# Substitutions in a nanobody against a bacterial CYTH domain-containing protein

The starting design was a 114-residue nanobody modelled against a bacterial CYTH domain-containing protein, which it met with all three CDR loops and part of its framework. All structures and binding effects described here came from computation, not experiment.

Target sequence: MGTCGQAEIELKFPLPGPETTREKLLQLGFVSHGRLFEHNLVLDTPEGALAADGRLLRLRRDDSIRLTFKEPHEEAALHGRFKAKRESELEVADFETLRHIFQRLGFTKERIYEKYREHFTRADRVCAELDCLPHLGYFLELEAPPEKIEEVAAALGLDPASGKRENYFRLFTDYCAARGLELQDMRFADERPA

Starting design: QVQLVETGGGLVQPGGSLRLSCTASGFTLSGYFVTWYRQAPGKQRELVAVIESEYGIKNYTDSVRGRFTISRDNTKNMVYLQMNSLKPEDTAVYYCNVHFDPSWGQGTQVTVSS

Predicted structure:
Amino acid sequence: MGTCGQAEIELKFPLPGPETTREKLLQLGFVSHGRLFEHNLVLDTPEGALAADGRLLRLRRDDSIRLTFKEPHEEAALHGRFKAKRESELEVADFETLRHIFQRLGFTKERIYEKYREHFTRADRVCAELDCLPHLGYFLELEAPPEKIEEVAAALGLDPASGKRENYFRLFTDYCAARGLELQDMRFADERPA
Amino acid sequence: QVQLVETGGGLVQPGGSLRLSCTASGFTLSGYFVTWYRQAPGKQRELVAVIESEYGIKNYTDSVRGRFTISRDNTKNMVYLQMNSLKPEDTAVYYCNVHFDPSWGQGTQVTVSS
């Protein structure tokens, strides 16, 4: 039952490549549940009202369709370098119908990001996500109580202080600024792997 | 210490072809995102193409899709950008970059003019 990811802290670690971290996850007793491609549609008002308040409204398609709403946790300031978000999630039957409903409600600003995600779990309820993002490259997300995140990060040879609290679009904005790029969406090419 | 070097640029007529090369020293390109960007005079630097080996991903900006092909030769530690059906709007300095290094090399000039 929701043994990870719920009301817990999430932290993203940039990786130069995925292979070493994947091997270490397996050696530490994590079990892979496979890799999925995700198409993520982030919705907002034209003025960006949700983003301005640290909220996220997202419609995701992978092996299912899910609506996710993230909002700041009241204790976020207490965790500093750890991302603390309250998350509400619902499986839905039809992507385009729900997209249309939100558009009619005024959520007409759309941004797309794609990613590959390999989901890992371990018996002590730590969740790890090995992510591949267009442009940004590779990340390890850890979702667990803060002390567990630090323990696992250290075991993987990662500096817990190097973890990022930002969502991927904020990281993408910083990536683009550092490179003088003006890109809106994070998408892979039409030539996606089979 | 680590370095990416772009080569293969030149002057070519519209409809012509060039192959750009991105060569790495000090590290192995396999296992990384390698991206070609370009910057025309007075314009912002823009993405052209990307290659990623773990998932077999290739991405192209819309203006070059169908005309440019990105590829990799791991035995030579090189990434290529094959540019066909070149147009004057492809005139730019072309750069290659890896996702974790925000620094830019000197680039290679591509000029397409009649």
């Amino acid at each position: 039952m929701g043994t990870c990811g719920q009301a817990e802290i999430e932290l993203k670690f940039p990786l130069p490549g995925p292979e070493t971290t994947r091997e270490k996850l397996l050696q530490l007793g994590f079990v892979s549940h496979g890799r999925l491609f995700e198409h993520n549609l982030v919705l907002d008002t034209p003025e960006g009202a949700l983003a301005a308040d640290g909220r996220l409204l997202r419609l995701r398609r992978d092996d299912s369709i899910r609506l996710t709403f993230k909002e700041p946790h009241e204790e976020a300031a207490l965790h500093g370098r750890f991302k603390a978000k309250r998350e509400s999630e619902l499986e839905v039957a039809d992507f385009e119908t729900l997209r249309h409903i939100f558009q009619r409600l005024g959520f007409t600003k759309e941004r797309i990001y794609e990613k590959y995600r390999e989901h890992f779990t371990r018996a002590d309820r730590v969740c790890a996500e090995l992510d591949c993002l267009p442009h940004l490259g590779y990340f390890l997300e850890l979702e667990a109580p803060p002390e567990k995140i630090e323990e696992v990060a250290a075991a993987l040879g990662l500096d817990p202080a190097s973890g990022k609290r930002e969502n991927y679009f904020r990281l993408f904005t910083d990536y683009c600024a550092a490179r003088g790029l003006e890109l809106q969406d994070m998408r892979f090419a039409d030539e996606r792997p089979a | 210490q680590v370095q990416l070097v772009e080569t293969g640029g030149g002057l070519v007529q519209p409809g012509g072809s060039l192959r750009l090369s991105c060569t790495a020293s000090g590290f192995t390109l396999s296992g990384y995102f390698v991206t070609w960007y370009r910057q025309a005079p007075g314009k912002q630097r823009e993405l052209v193409a990307v290659i990623e080996s773990e998932y077999g991903i290739k991405n192209y900006t819309d203006s070059v899709r169908g005309r440019f092909t990105i590829s990799r030769d791991n035995t030579k530690n090189m990434v290529y950008l094959q540019m066909n059906s070149l147009k004057p709007e492809d005139t730019a300095v072309y750069y290659c970059n890896v996702h974790f290094d925000p620094s830019w090399g000197q680039g290679t000039q591509v000029t397409v003019s009649s």

Residues are numbered sequentially along each chain, not by an antibody scheme. The binder's CDR1 and CDR2 gathered around target Cys132, Tyr138 and Phe188, while CDR3 reached the target's Leu136–Gly137 loop and helical Arg179. The framework rested against target His135, Tyr175, Leu181 and Glu182.

## Trial 1: G31D and F33M

In CDR1, Gly31 grazed target Pro16, Gly17 and Tyr138, while Phe33 lay against target Cys132, Pro134, Tyr138 and Phe188. With aspartate and methionine in their places, predicted binding was stronger, and both were kept. Met33 settled against target His135, Gly137 and Tyr138, Asp31 made no lasting contact, and binder Thr61 gained a hydrogen bond to target Asp190. Flexible methionine may have followed the loop better than a ring, although neither substitution was tested alone.

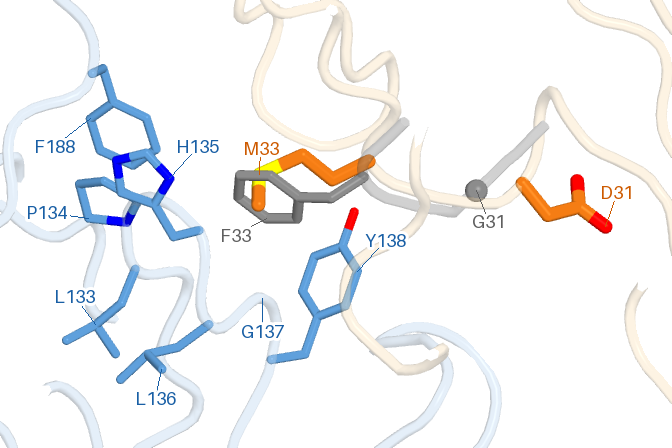
F33M and G31D near target His135, Gly137 and Tyr138, with old side chains gray, new ones orange and target residues blue. Here and below, any dashes link polar atoms that lie close in one sampled model; the text follows the consensus of the predictions, so the two can differ.

## Trial 2: H99S

Serine replaced CDR3 His99, which hydrogen-bonded to the backbone of target Leu15 and Pro16, touched target Leu136 through Tyr138, and bonded through its own backbone to target Arg179. The substitution was predicted to be harmless but was not adopted. Ser99 kept the Arg179 bond and formed one to the backbone of target Leu136, perhaps offsetting the lost ring contacts.

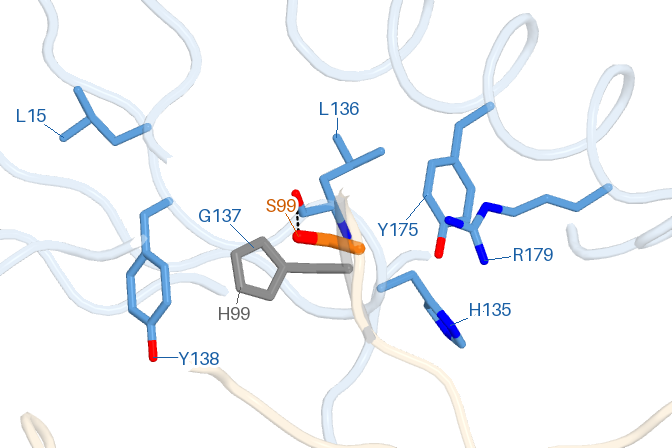
H99S beside target Leu15, Leu136 and Arg179.

## Trial 3: M33F and P102E

Binder Met33, against target His135, Gly137 and Tyr138, reverted to phenylalanine, and CDR3 Pro102, which skimmed target Ala178 and Arg179, became glutamate. Predicted binding was far weaker, and the pair was dropped. The binder could not be placed reliably. Since the starting design had accommodated Phe33, losing the proline was the likelier, though unproven, cause.

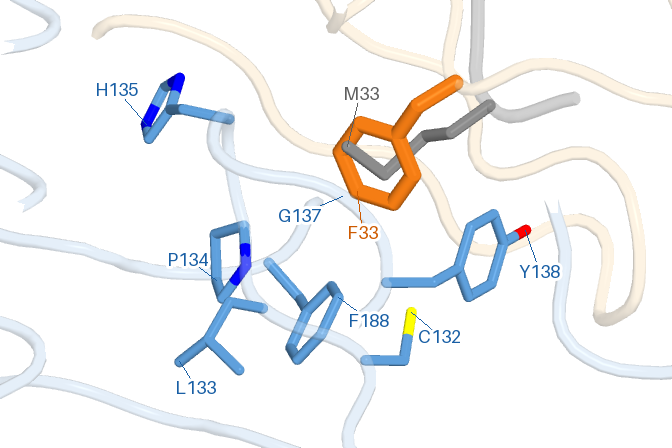
M33F among target Cys132, Pro134, Tyr138 and Phe188.

## Trial 4: P102N

Binder Pro102, at the edge of target Ala178 and Arg179, became asparagine. This was predicted to be very harmful and was rejected. No dependable binding arrangement emerged. Because proline made so little contact, its value may have lain in restricting the CDR3 backbone.

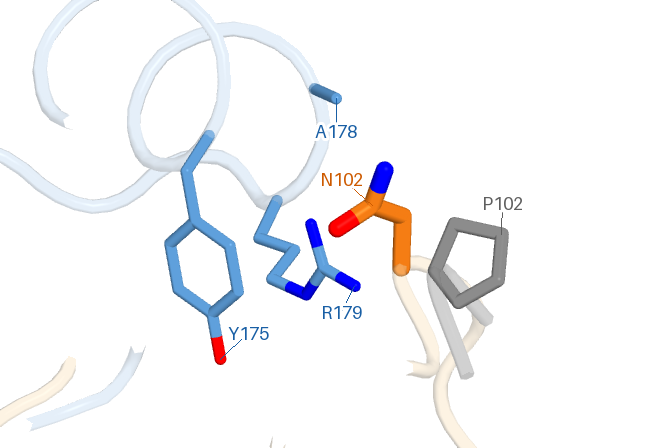
P102N laid onto the earlier design's pose, near target Tyr175, Ala178 and Arg179.

## Trial 5: Y55I and F100Y

Isoleucine replaced CDR2 Tyr55, which leaned on target Arg35, and tyrosine replaced CDR3 Phe100, which brushed target Pro16 and Arg179. The pair gave much weaker predicted binding and was discarded. The binder's position was too uncertain for contacts to explain the loss or assign it to either substitution.

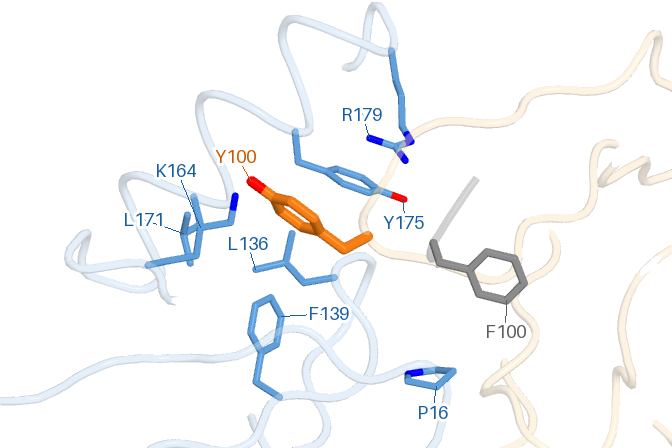
F100Y near target Pro16, Leu136, Tyr175 and Arg179.

## Trial 6: Y32M and H99W

CDR1 Tyr32, resting on target Pro16, became methionine, while binder His99, between target Leu15–Pro16 and Leu136–Tyr138, became tryptophan. Together they were predicted to be harmful, and neither was kept. Met32 still touched Pro16, and Trp99 reached target Pro14, Leu136, Phe139 and Tyr175. Binder Glu54 gained a salt bridge to target Arg22, but binder Asp31 approached the like-charged target Glu19. The bulky indole may have shifted the interface unfavorably despite its new contacts.

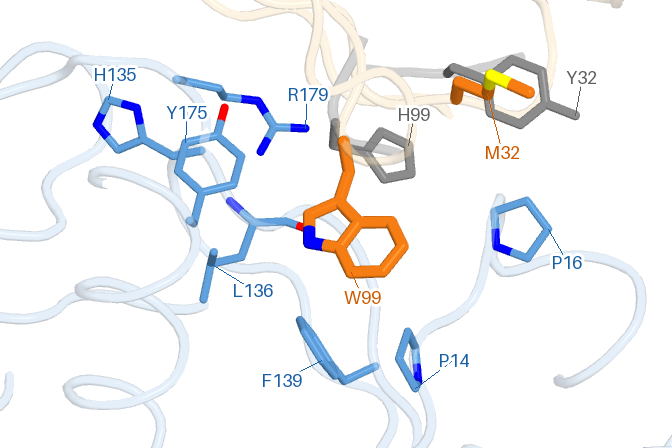
H99W and Y32M with target Pro14, Pro16, Leu136, Phe139 and Tyr175.

## Trial 7: I57N

CDR2 Ile57, which lay against Tyr116 on a target strand, became asparagine. Predicted binding strengthened, making this the best design so far. Asn57 kept that contact, and binder Asn97 and the backbone of binder Val98 gained hydrogen bonds to target Arg179. A polar side chain may have suited the site better, though the local contacts offered no clear explanation.

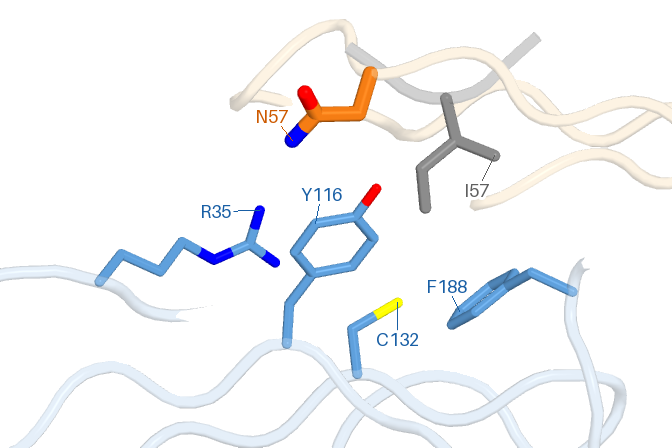
I57N near target Arg35, Tyr116, Cys132 and Phe188.

## Trial 8: P102N

With Asn57 in place, asparagine again replaced binder Pro102, still only lightly touching target Ala178 and Arg179. Predicted binding was again far weaker, so proline stayed. The lack of a trustworthy placement on either background supported a role for proline in shaping the loop.

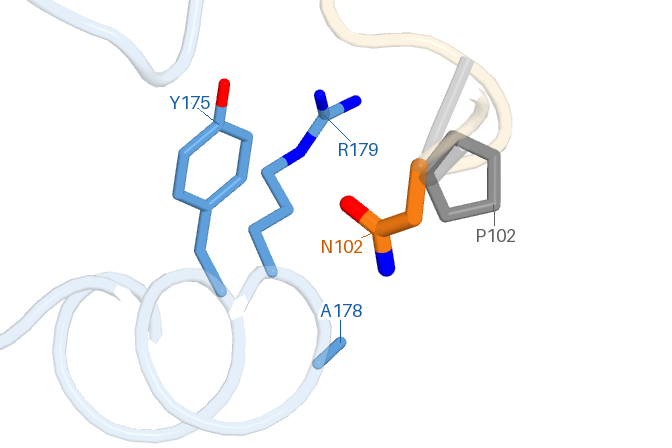
P102N superimposed on the earlier design's pose, beside target Tyr175, Ala178 and Arg179.

## Trial 9: H99L and F100I

Leucine replaced binder His99, which bonded to the target's Leu15–Pro16 backbone, and isoleucine replaced binder Phe100, which grazed target Arg179. The combination weakened predicted binding and was set aside. Leu99 touched target Leu136 and Tyr175, Ile100 found no steady partner, and binder Val98 and Asp101 lost their backbone bonds to Arg179. Leucine's inability to form side-chain hydrogen bonds may have contributed.

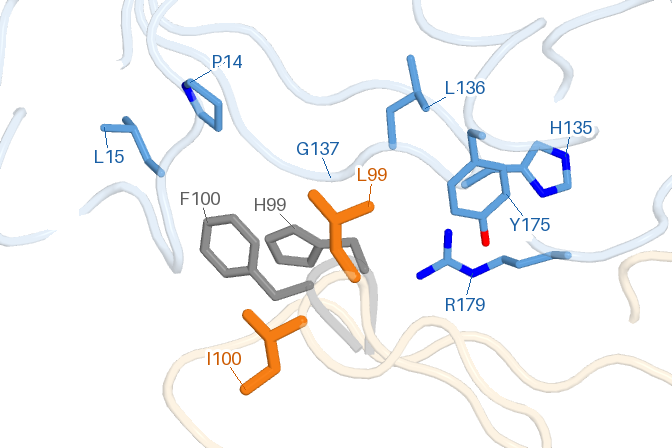
H99L and F100I near target Leu15, Leu136, Tyr175 and Arg179.

## Trial 10: H99E

Binder His99, linking target Leu15–Pro16 with Leu136–Gly137, became glutamate. The substitution was predicted to be harmful and was not retained. Glu99 touched Leu136 and Gly137 but made no hydrogen bond to the target backbone, and binder Met33 lost contact with target Tyr138. The site probably preferred a hydrogen-bond donor, which a carboxylate is not.

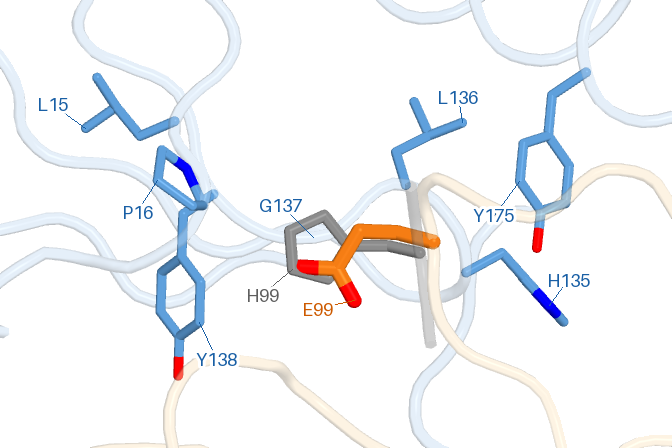
H99E beside target Leu15, Pro16, Leu136 and Gly137.

## Trial 11: V50A

CDR2 Val50, in contact with target Phe188, was shortened to alanine. Weaker predicted binding followed, and valine remained. Ala50 had no consistent target contact, binder Met33 lost target Gly137, and binder Asn97 and Val98 lost their bonds to target Arg179. Valine's branched side chain likely supplied useful hydrophobic contact with the Phe188 ring.

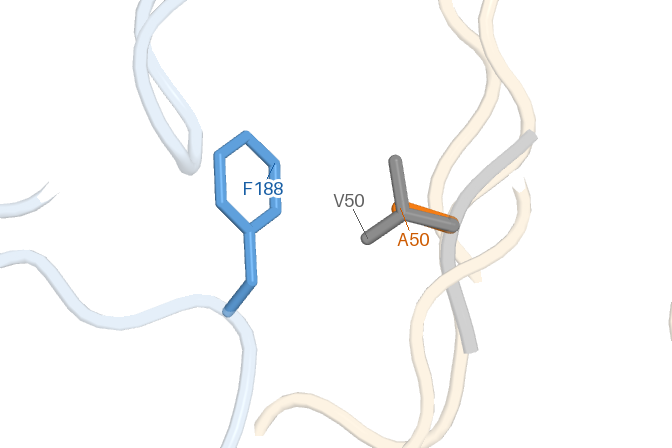
V50A next to target Phe188.

## Trial 12: M33V and H99N

Valine replaced binder Met33, against target His135, Gly137 and Tyr138, and asparagine replaced binder His99, bonded to target Leu15 and Pro16. The pair was predicted to be very harmful and was dropped. Val33 no longer reached His135, while Asn99 bonded instead to the backbone of target Leu136. Serine had made a similar exchange harmlessly, which suggested, without isolating it, a cost from the shorter valine.

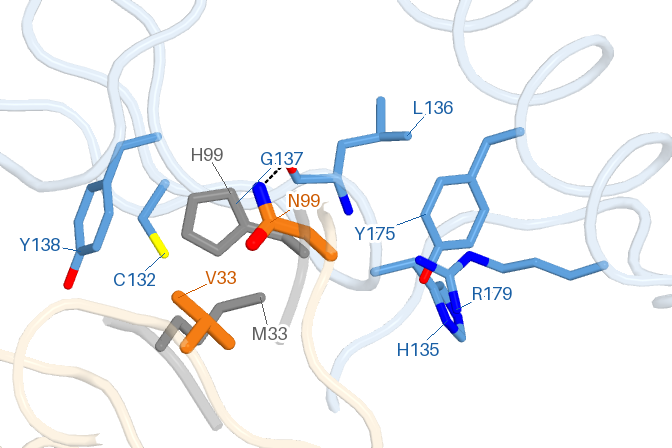
H99N and M33V among target His135, Leu136, Gly137 and Tyr138.

## Trial 13: H99S

Binder His99, still bonded to target Leu15 and Pro16, became serine, now alongside Asn57. This time the substitution was predicted to be helpful, and it was carried forward. Ser99 bonded to the backbone of target Leu136 and kept its own backbone bond to target Arg179. Binder Glu52 gained contact with target Tyr138, while binder Asn97 and Val98 lost their Arg179 bonds, which thus appeared dispensable. The contrast with trial 2 suggested that serine's benefit depended on the surrounding design.

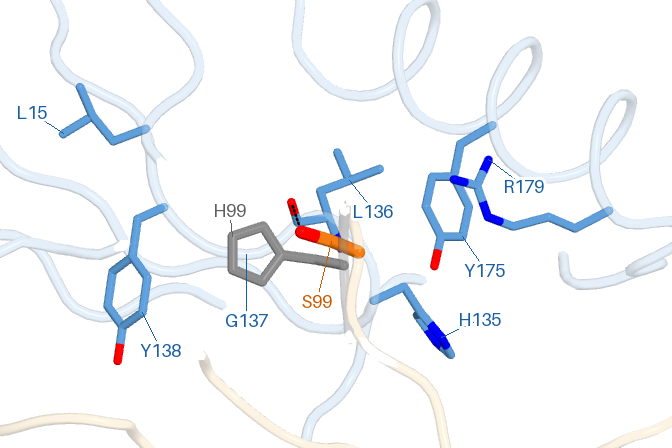
H99S with target Leu136, Tyr138 and Arg179.

## Trial 14: D31E and P102R

Binder Asp31, skimming target Pro16 and Gly17, became glutamate, and binder Pro102, skimming target Ala178 and Arg179, became arginine. Predicted binding was weaker than for the best design so far, which stood. Both new residues remained peripheral, but binder Ser99 lost its bond to Arg179 and binder Glu52 lost its packing against target Tyr138. A looser CDR3 was one possible cause.

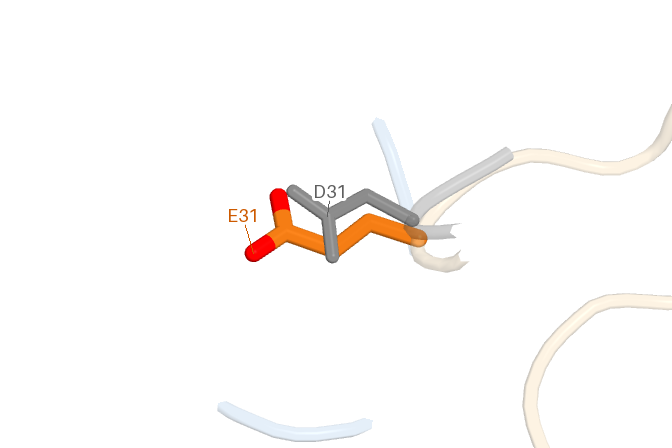
D31E, with no target residue close enough to be drawn.

## Trial 15: P102I

Isoleucine replaced binder Pro102 at its glancing contact with target Ala178 and Arg179. Predicted binding weakened, and the substitution was rejected. Ile102 gained a backbone bond to Arg179, but binder Ser99 lost its bond to target Leu136, and binder Glu46 approached the like-charged target Asp190. The new bond apparently did not compensate for a rearranged interface.

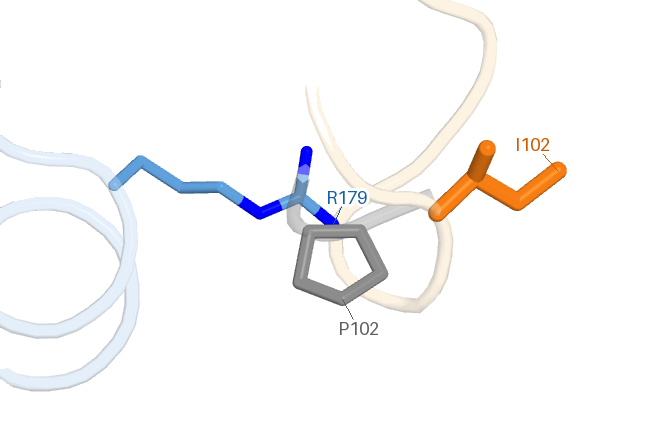
P102I beside target Arg179.

## The design with G31D, F33M, I57N and H99S

The overall best design came from trial 13. Its predicted binding was far stronger than that of the starting design, and its interface was modelled with confidence.

Final design: QVQLVETGGGLVQPGGSLRLSCTASGFTLSDYMVTWYRQAPGKQRELVAVIESEYGNKNYTDSVRGRFTISRDNTKNMVYLQMNSLKPEDTAVYYCNVSFDPSWGQGTQVTVSS

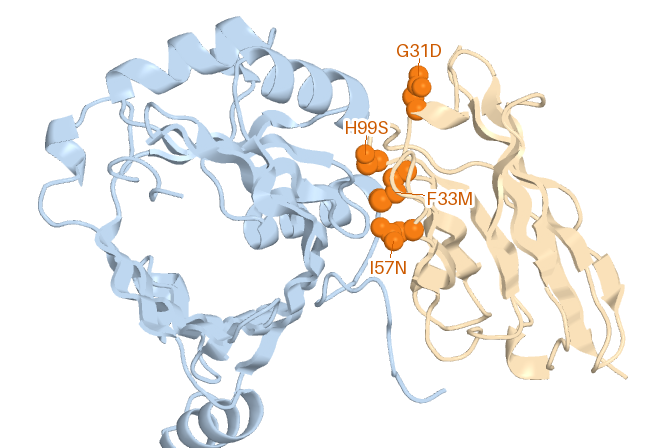
The whole final complex, with the target pale blue, the binder pale orange and side chains that differ from the start as orange spheres.

The predictions favored a binder that covered the target's His135–Tyr138 segment, with flexible methionine at binder position 33 and a hydrogen-bond donor, preferably serine, at 99. They also favored hydrophobic valine at 50 against target Phe188, polar asparagine at 57 against target Tyr116, and proline at 102. Binder Glu52 paired with target Arg35 and Tyr138, and framework Tyr37, Gln44 and Trp104 held target His135, Glu182 and Arg179, respectively, although these positions were never varied.

The predictions argued against replacing binder Pro102, trimming Val50 or placing glutamate at 99. Large hydrophobic residues at 99, valine at 33, and changes to binder Tyr55 or Phe100 also fared poorly, but were seen only in paired substitutions.